Designing a minibinder against a DUF1653 domain-containing protein

The target was a DUF1653 domain-containing protein from the Microgenomates group. Its binding site spanned several strands and neighbouring loops, mixing hydrophobic and charged side chains.

Target sequence: MKHKTQEELQKEVSNALGKVKVGELYVHYKHPDKYYVVEFVGVLENFEEVCVGYRALYGKGILWVRTLKDFMAKVEVEGKRVKRFSYVK

Starting binder, 64 residues: GPPLSPISAEEFDAIVRRYLFIKFVRRGIGARKNPALVRRAKKNIEHMARNHGIEVDVDDFFKV

Backbone model:
């Protein structure tokens, strides 16, 4: 496995910060009344993958973590591809 | 899972204060004085209030 330099990792994090808006609201496609706030972008150490931390603004306020790829992914719903998480404009 | 129950004004207040903490905690000293960040935060609070059917004066969250 090829290890990334700190410069490479910082560039990936900076790129992710341009795609995901830290401190802003997102909704999941299944429940548009359940808000999350993105709390951080970081690197999952063992896999050197950029991850997004996002906090539920409902229930117990769980802090969830997904890879950037999974956070930004589209999912298939009834033959349509929709964003898993949508930024609240 | 089943939909969440309607939230109380007290629950909404707690949600907003958590949102504001998270939004501003990583933006450095003076971020709470930044008019653009404050304006955006107020817009998001109003959005959440409308979606929950709660009437709110968003300025109350930014008073001393």
């Amino acid at each position: 496995m090829k290890h990334k330099t700190q410069e490479e990792l910082q560039k990936e994090v900076s790129n992710a910060l341009g795609k995901v808006k830290v401190g802003e609201l997102y909704v999941h496609y299944k429940h548009p009344d359940k808000y999350y706030v993105v709390e951080f972008v970081g690197v999952l150490e063992n896999f050197e993958e950029v991850c997004v931390g996002y906090r539920a603004l409902y229930g117990k306020g769980i802090l969830w973590v997904r890879t950037l790829k999974d956070f930004m992914a589209k999912v298939e719903v009834e033959g349509k591809r929709v964003k898993r998480f949508s930024y609240v404009k | 899972g089943p939909p969440l129950s309607p939230i109380s004004a007290e629950e909404f207040d707690a949600i907003v204060r958590r949102y504001l903490f998270i939004k501003f905690v990583r933006r450095g000293i003076g971020a709470r004085k930044n008019p653009a960040l404050v304006r955006r935060a107020k817009k998001n609070i109003e959005h959440m209030a409308r979606n929950h059917g709660i009437e709110v004066d968003v300025d109350d969250f930014f008073k001393v």

The binder met the site mainly through two helices. Helix 1 lay against target Val37, Arg55 and Leu57, and helix 2 against target Glu24, Leu25 and Tyr35. All structures and binding outcomes came from computed models of the complex, and none was measured. Each design was made from and compared with the incumbent, the best sequence so far.

1. I22V, in helix 1, left predicted binding about the same. Isoleucine had rested against target Val37, Glu39 and Arg55. Valine, one carbon shorter, lost only the contact with Arg55, which apparently mattered little. The starting binder remained the incumbent.

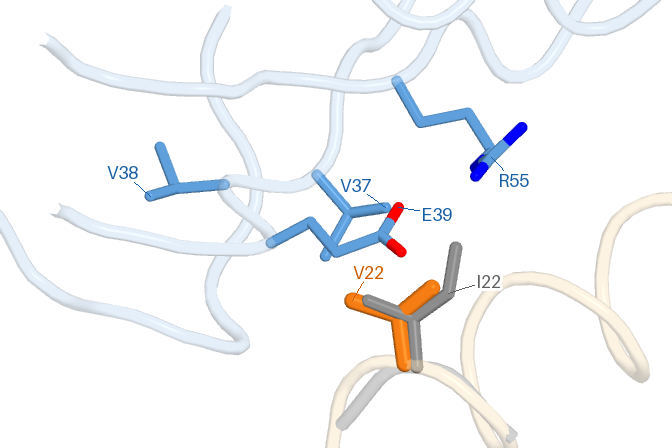
I22V beside target Val37, Glu39 and Arg55, with the old side chain gray, the new one orange and target residues blue. In every panel, a dashed line is a polar contact in that particular model; only those that persist from model to model count as bonds in the text.

2. R40I, in helix 2, weakened predicted binding. Arginine had formed a salt bridge with target Glu24 and hydrogen bonds to target Tyr87 and the Val88 backbone. Isoleucine, whose side chain can make neither kind of bond, found no lasting contact, and binder Asn44 also lost its hydrogen bond to target Glu24.

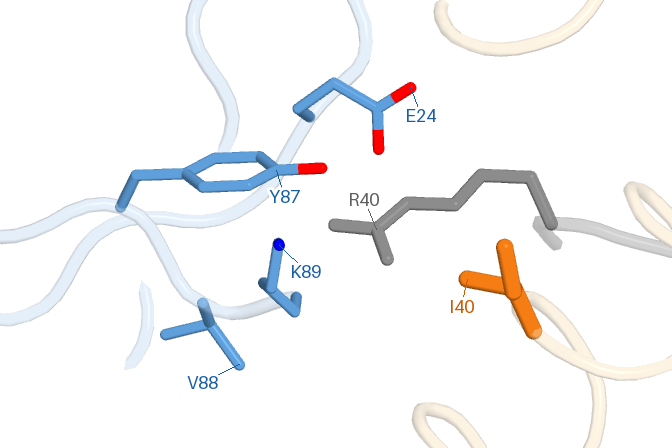
R40I with target Glu24, Tyr87, Val88 and Lys89.

3. With N51T, in helix 2, predicted binding was stronger. Threonine gave up asparagine's hydrogen bond to the target Pro32 backbone, but still touched target Asp33 and Tyr35 and hydrogen-bonded to the latter. A compact polar side chain may fit better here, although the contacts alone did not explain the gain. This design became the incumbent.

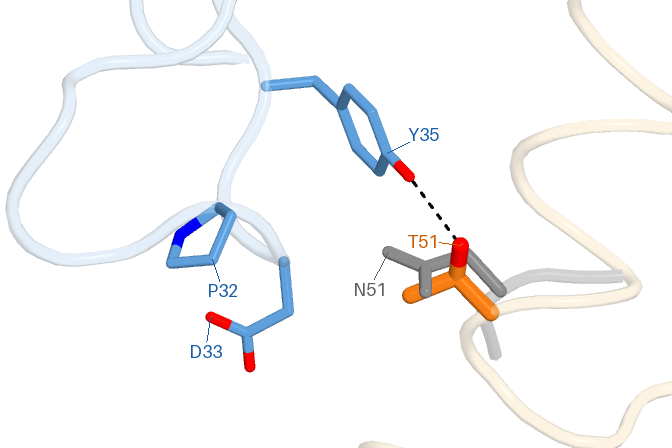
N51T near target Pro32, Asp33 and Tyr35.

4. S5R, in the binder's opening loop, gave weaker predicted binding. Serine had nestled against target Asp33 and hydrogen-bonded to it, whereas arginine only grazed it. Binder Arg18 also lost contact with target Arg55. An opposite charge evidently did not guarantee a salt bridge, which also needs suitable geometry.

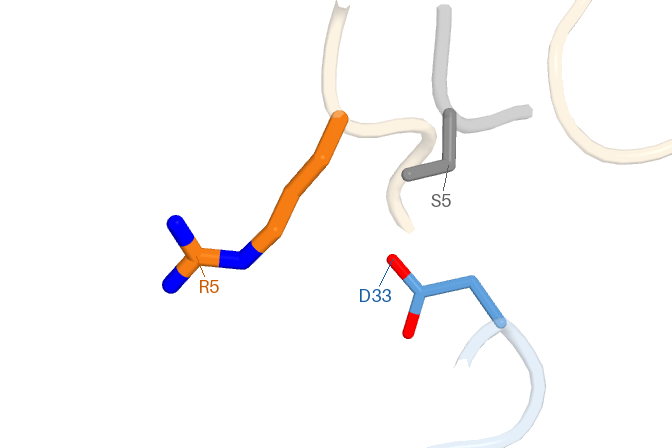
S5R next to target Asp33.

5. Combining R26S in helix 1 with H47W and M48F in helix 2 made predicted binding far weaker. Binder His47 had hydrogen-bonded to target Tyr35, binder Met48 had lain against target Leu25, Tyr35 and Leu57, and binder Arg26 had only brushed the target. The variant could not be placed reliably. The larger rings may have crowded the interface, but no mutation was tested alone.

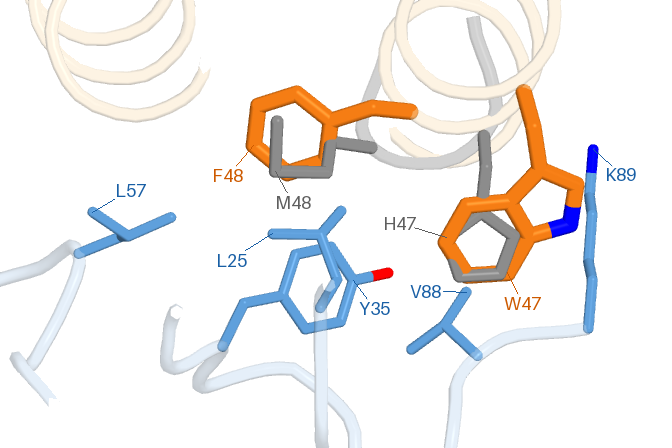
H47W and M48F with target Leu25, Tyr35, Leu57 and Val88.

6. Combining I15Q, R18Q and I22V in helix 1 made predicted binding stronger. Binder Gln15 kept isoleucine's contact with target Leu57 and added Tyr58. Binder Gln18 stayed against target Arg55 and Leu57 but lacked arginine's backbone hydrogen bonds, while binder Val22 again fell short of target Arg55. Elsewhere, binder Arg26 gained a salt bridge with target Glu39, and binder Arg27 a hydrogen bond to the backbone of the target's own Val22. This comparison could not apportion credit, and all three mutations passed into the new incumbent.

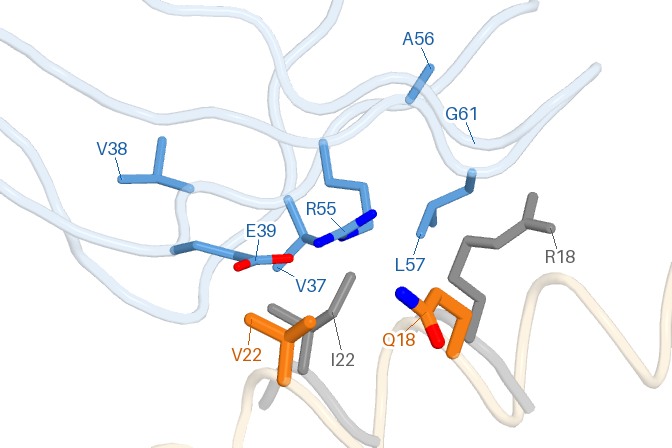
R18Q and I22V with target Val37, Glu39, Arg55 and Leu57.

7. Q18R strengthened predicted binding further. The restored arginine kept glutamine's contacts with target Arg55 and Leu57, reached Gly61, and hydrogen-bonded to the backbone of Leu57 and Gly59. Its length and donor-rich tip probably suited the carbonyls of this target loop, suggesting that the previous design had improved despite R18Q. The incumbent now carried I15Q, I22V and N51T.

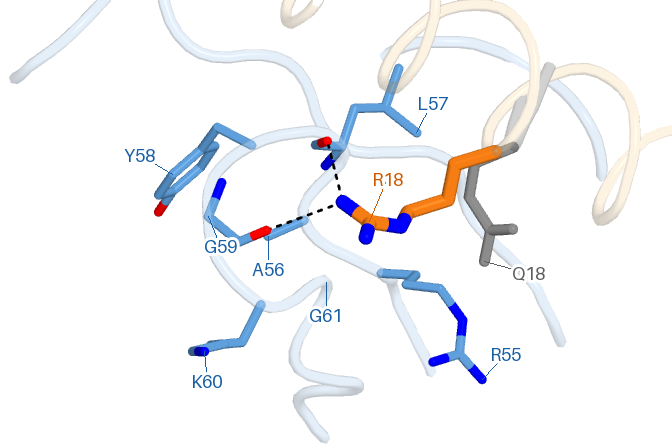
Q18R alongside the target stretch from Arg55 to Gly61.

8. Predicted binding was weaker after K23Y, in helix 1. Lysine had made a salt bridge with target Glu24 and a hydrogen bond to the target Gly23 backbone, but the uncharged tyrosine scarcely met either residue. The salt bridge between binder Arg26 and target Glu39 also disappeared, and new backbone bonds nearby apparently did not compensate.

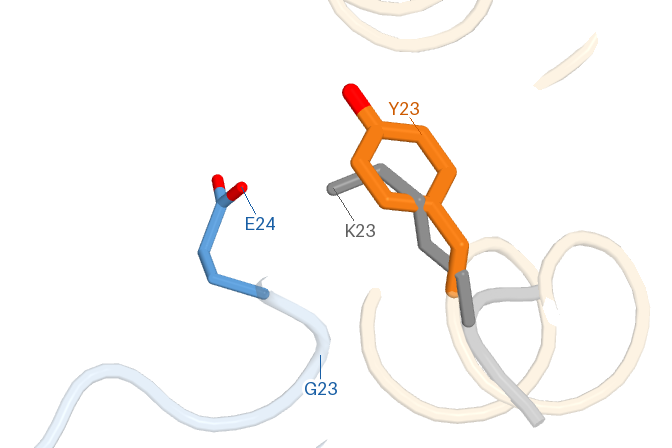
K23Y beside target Gly23 and Glu24.

9. K23E, at the same position, weakened predicted binding greatly. Glutamate still touched target Gly23 but lost lysine's hydrogen bond and salt bridge. Placing a negative charge near target Glu24 probably added repulsion, which would explain why it fared worse than neutral tyrosine.

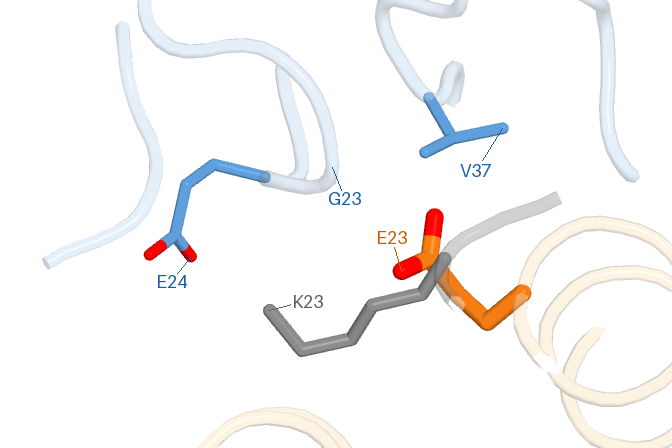
K23E with target Gly23, Glu24 and Val37.

10. K43R, in helix 2, made no appreciable difference to predicted binding. Lysine had only skimmed target Lys89, and arginine held no consistent contact, so there seemed little to gain or lose from this swap. The incumbent was kept.

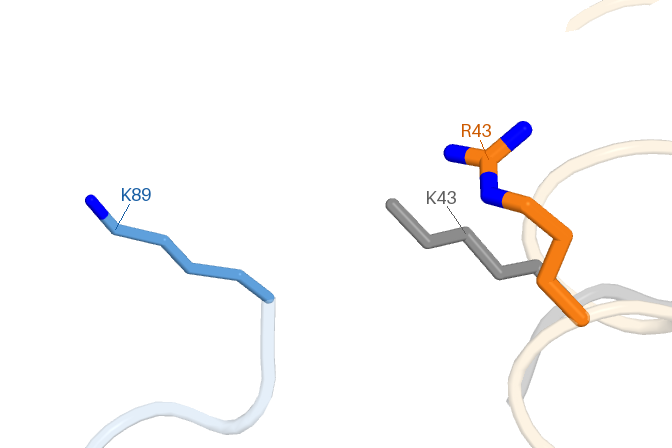
K43R near target Lys89.

11. N44F, in helix 2, produced much weaker predicted binding. Asparagine had hydrogen-bonded to target Glu24 while touching Leu25. Phenylalanine touched target Leu25 and Val88 without that bond. Binder Lys23 and Thr51 lost their packing against target Gly23 and Tyr35, respectively, suggesting that the bulky ring disturbed the seating of both helices.

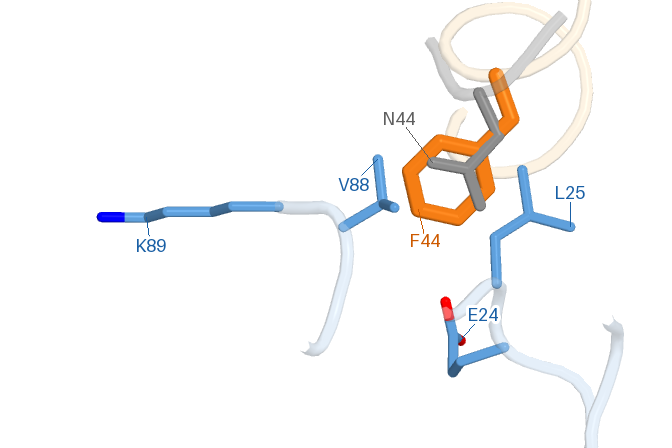
N44F among target Glu24, Leu25, Val88 and Lys89.

12. The reversion Q15I weakened predicted binding. Isoleucine retained the contact with target Leu57 but not Tyr58, and binder Arg18 lost its hydrogen bonds to that loop's backbone. This isolated one mutation from design 6 and suggested that glutamine helped both by touching the loop and by supporting the arginine one helical turn away.

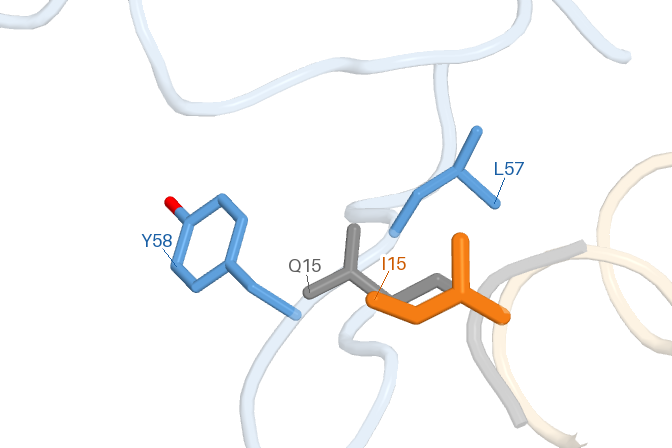
Q15I beside target Leu57 and Tyr58.

13. With R18P, predicted binding became far weaker, and the model found no trustworthy arrangement of the complex. Proline cannot reproduce arginine's hydrogen bonds to the backbone of target Leu57 and Gly59. It also lacks the amide hydrogen needed within a helix, so it may have distorted helix 1.

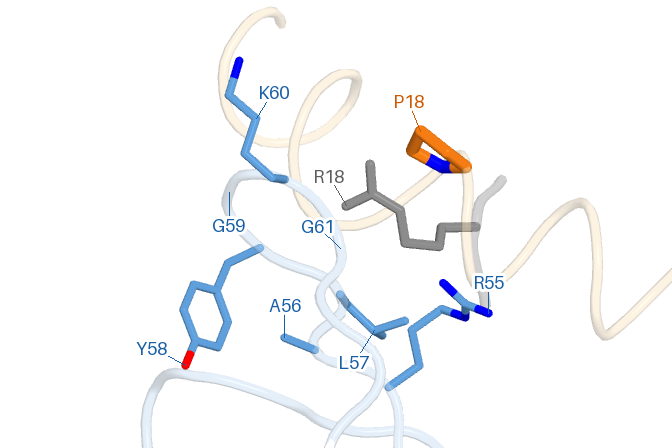
R18P overlaid on the incumbent's pose, with target Arg55 through Gly61.

14. E11Q, R18M and Y19T, all in helix 1, together weakened predicted binding sharply. Binder Glu11 had hardly reached the target loop, but binder Arg18 had bonded to it, and binder Tyr19 had covered target Leu25, Val37 and Leu57. The variant's placement was too uncertain to assign contacts. Losing both loop bonds and hydrophobic cover was a plausible cause, though the effects could not be separated.

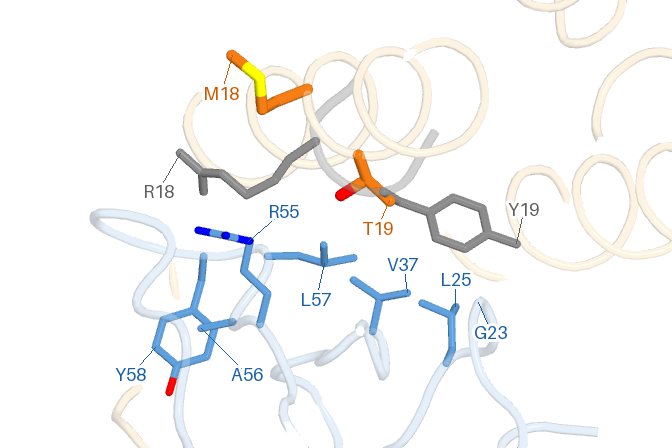
R18M and Y19T overlaid on the incumbent's pose, with target Leu25, Val37, Arg55 and Leu57.

15. K23Y in helix 1, joined by M48L and T51V in helix 2, gave far weaker predicted binding. Tyrosine again forfeited lysine's bonds to target Gly23 and Glu24. Leucine traded methionine's contact with target Leu25 for Leu57, and valine, shaped like threonine but without its hydroxyl, lost the hydrogen bond to target Tyr35. K23Y alone had cost less, so one or both helix 2 mutations probably contributed.

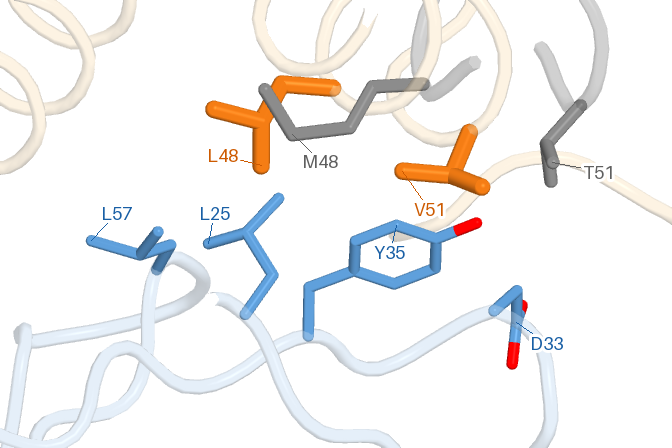
M48L and T51V with target Leu25, Asp33, Tyr35 and Leu57.

16. After N44S, predicted binding was essentially unchanged, and the incumbent stayed. Serine remained against target Leu25 without asparagine's hydrogen bond to target Glu24. That bond therefore looked dispensable, pointing to bulk as the likelier problem with N44F.

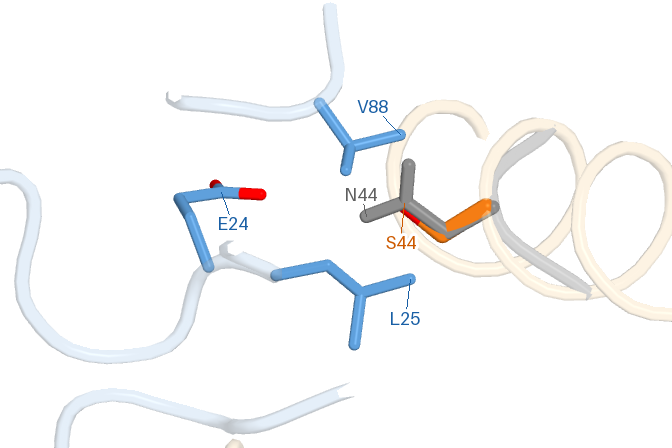
N44S near target Glu24, Leu25 and Val88.

17. R18N, R40Q and T51F, spread over both helices, left predicted binding much weaker. Binder Asn18 bonded to target Glu39 instead of the loop. Binder Gln40 kept the hydrogen bond to target Tyr87 but lost the bonds to Glu24 and Val88, and binder Phe51 touched target Asp33 and Lys34 while leaving Tyr35. The whole binder shifted, and no single mutation could be blamed.

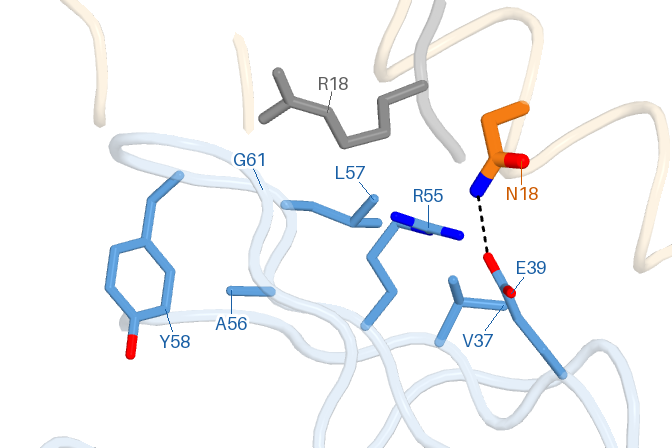
R18N with target Glu39, Arg55, Leu57 and Gly61.

18. R40H weakened predicted binding. Histidine made only glancing contact with target Glu24, Tyr87, Val88 and Lys89, all of which arginine had engaged. Binder Arg27 gained a salt bridge with target Glu24, while binder Arg26 lost its own with target Glu39. As with R40I, a shorter, largely uncharged side chain seemed unable to replace arginine.

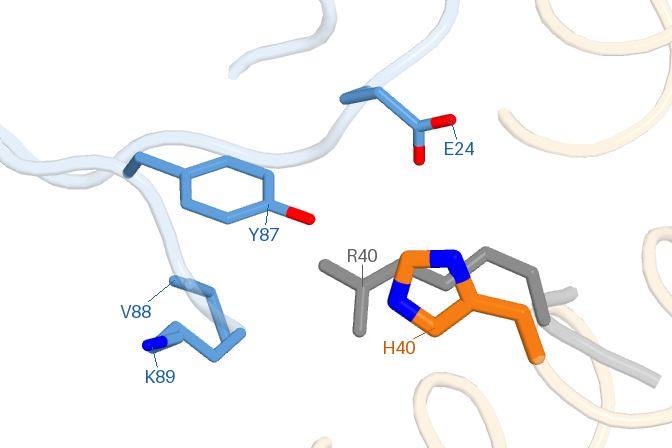
R40H among target Glu24, Tyr87, Val88 and Lys89.

The best overall was design 7, which carried I15Q, I22V and N51T. Its predicted binding was far stronger than the starting binder's, and its interface was modelled with confidence.

Final binder: GPPLSPISAEEFDAQVRRYLFVKFVRRGIGARKNPALVRRAKKNIEHMARTHGIEVDVDDFFKV

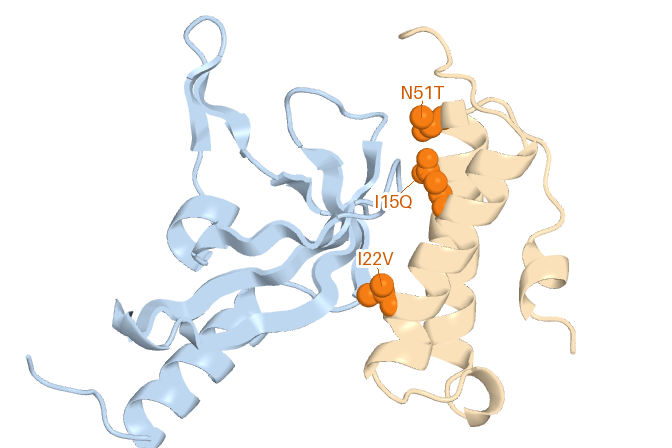
The final complex, with the target pale blue, the binder pale orange and side chains that differ from the start as orange spheres.

The predictions favored a binder with hydrophobic contacts surrounded by well-placed polar ones. Binder Tyr19, Val22 and Met48 together covered target Leu25, Val37 and Leu57, although Tyr19 and Met48 were never mutated alone. Long, positive side chains were preferred at three binder positions: Arg18 for the backbone of the target's Leu57 loop, and Lys23 and Arg40 for target Glu24 and its surroundings. Glutamine was favored over isoleucine at binder position 15, and threonine over asparagine at 51, where it joined binder His47 in bonding to target Tyr35. Small polar residues suited binder positions 5 and 44.

The models argued against removing those positive side chains, and especially against an acid at binder position 23, proline at 18 or a large ring at 44. Larger aromatics at 47 and 48 were also suspect, though they were tried only in combination.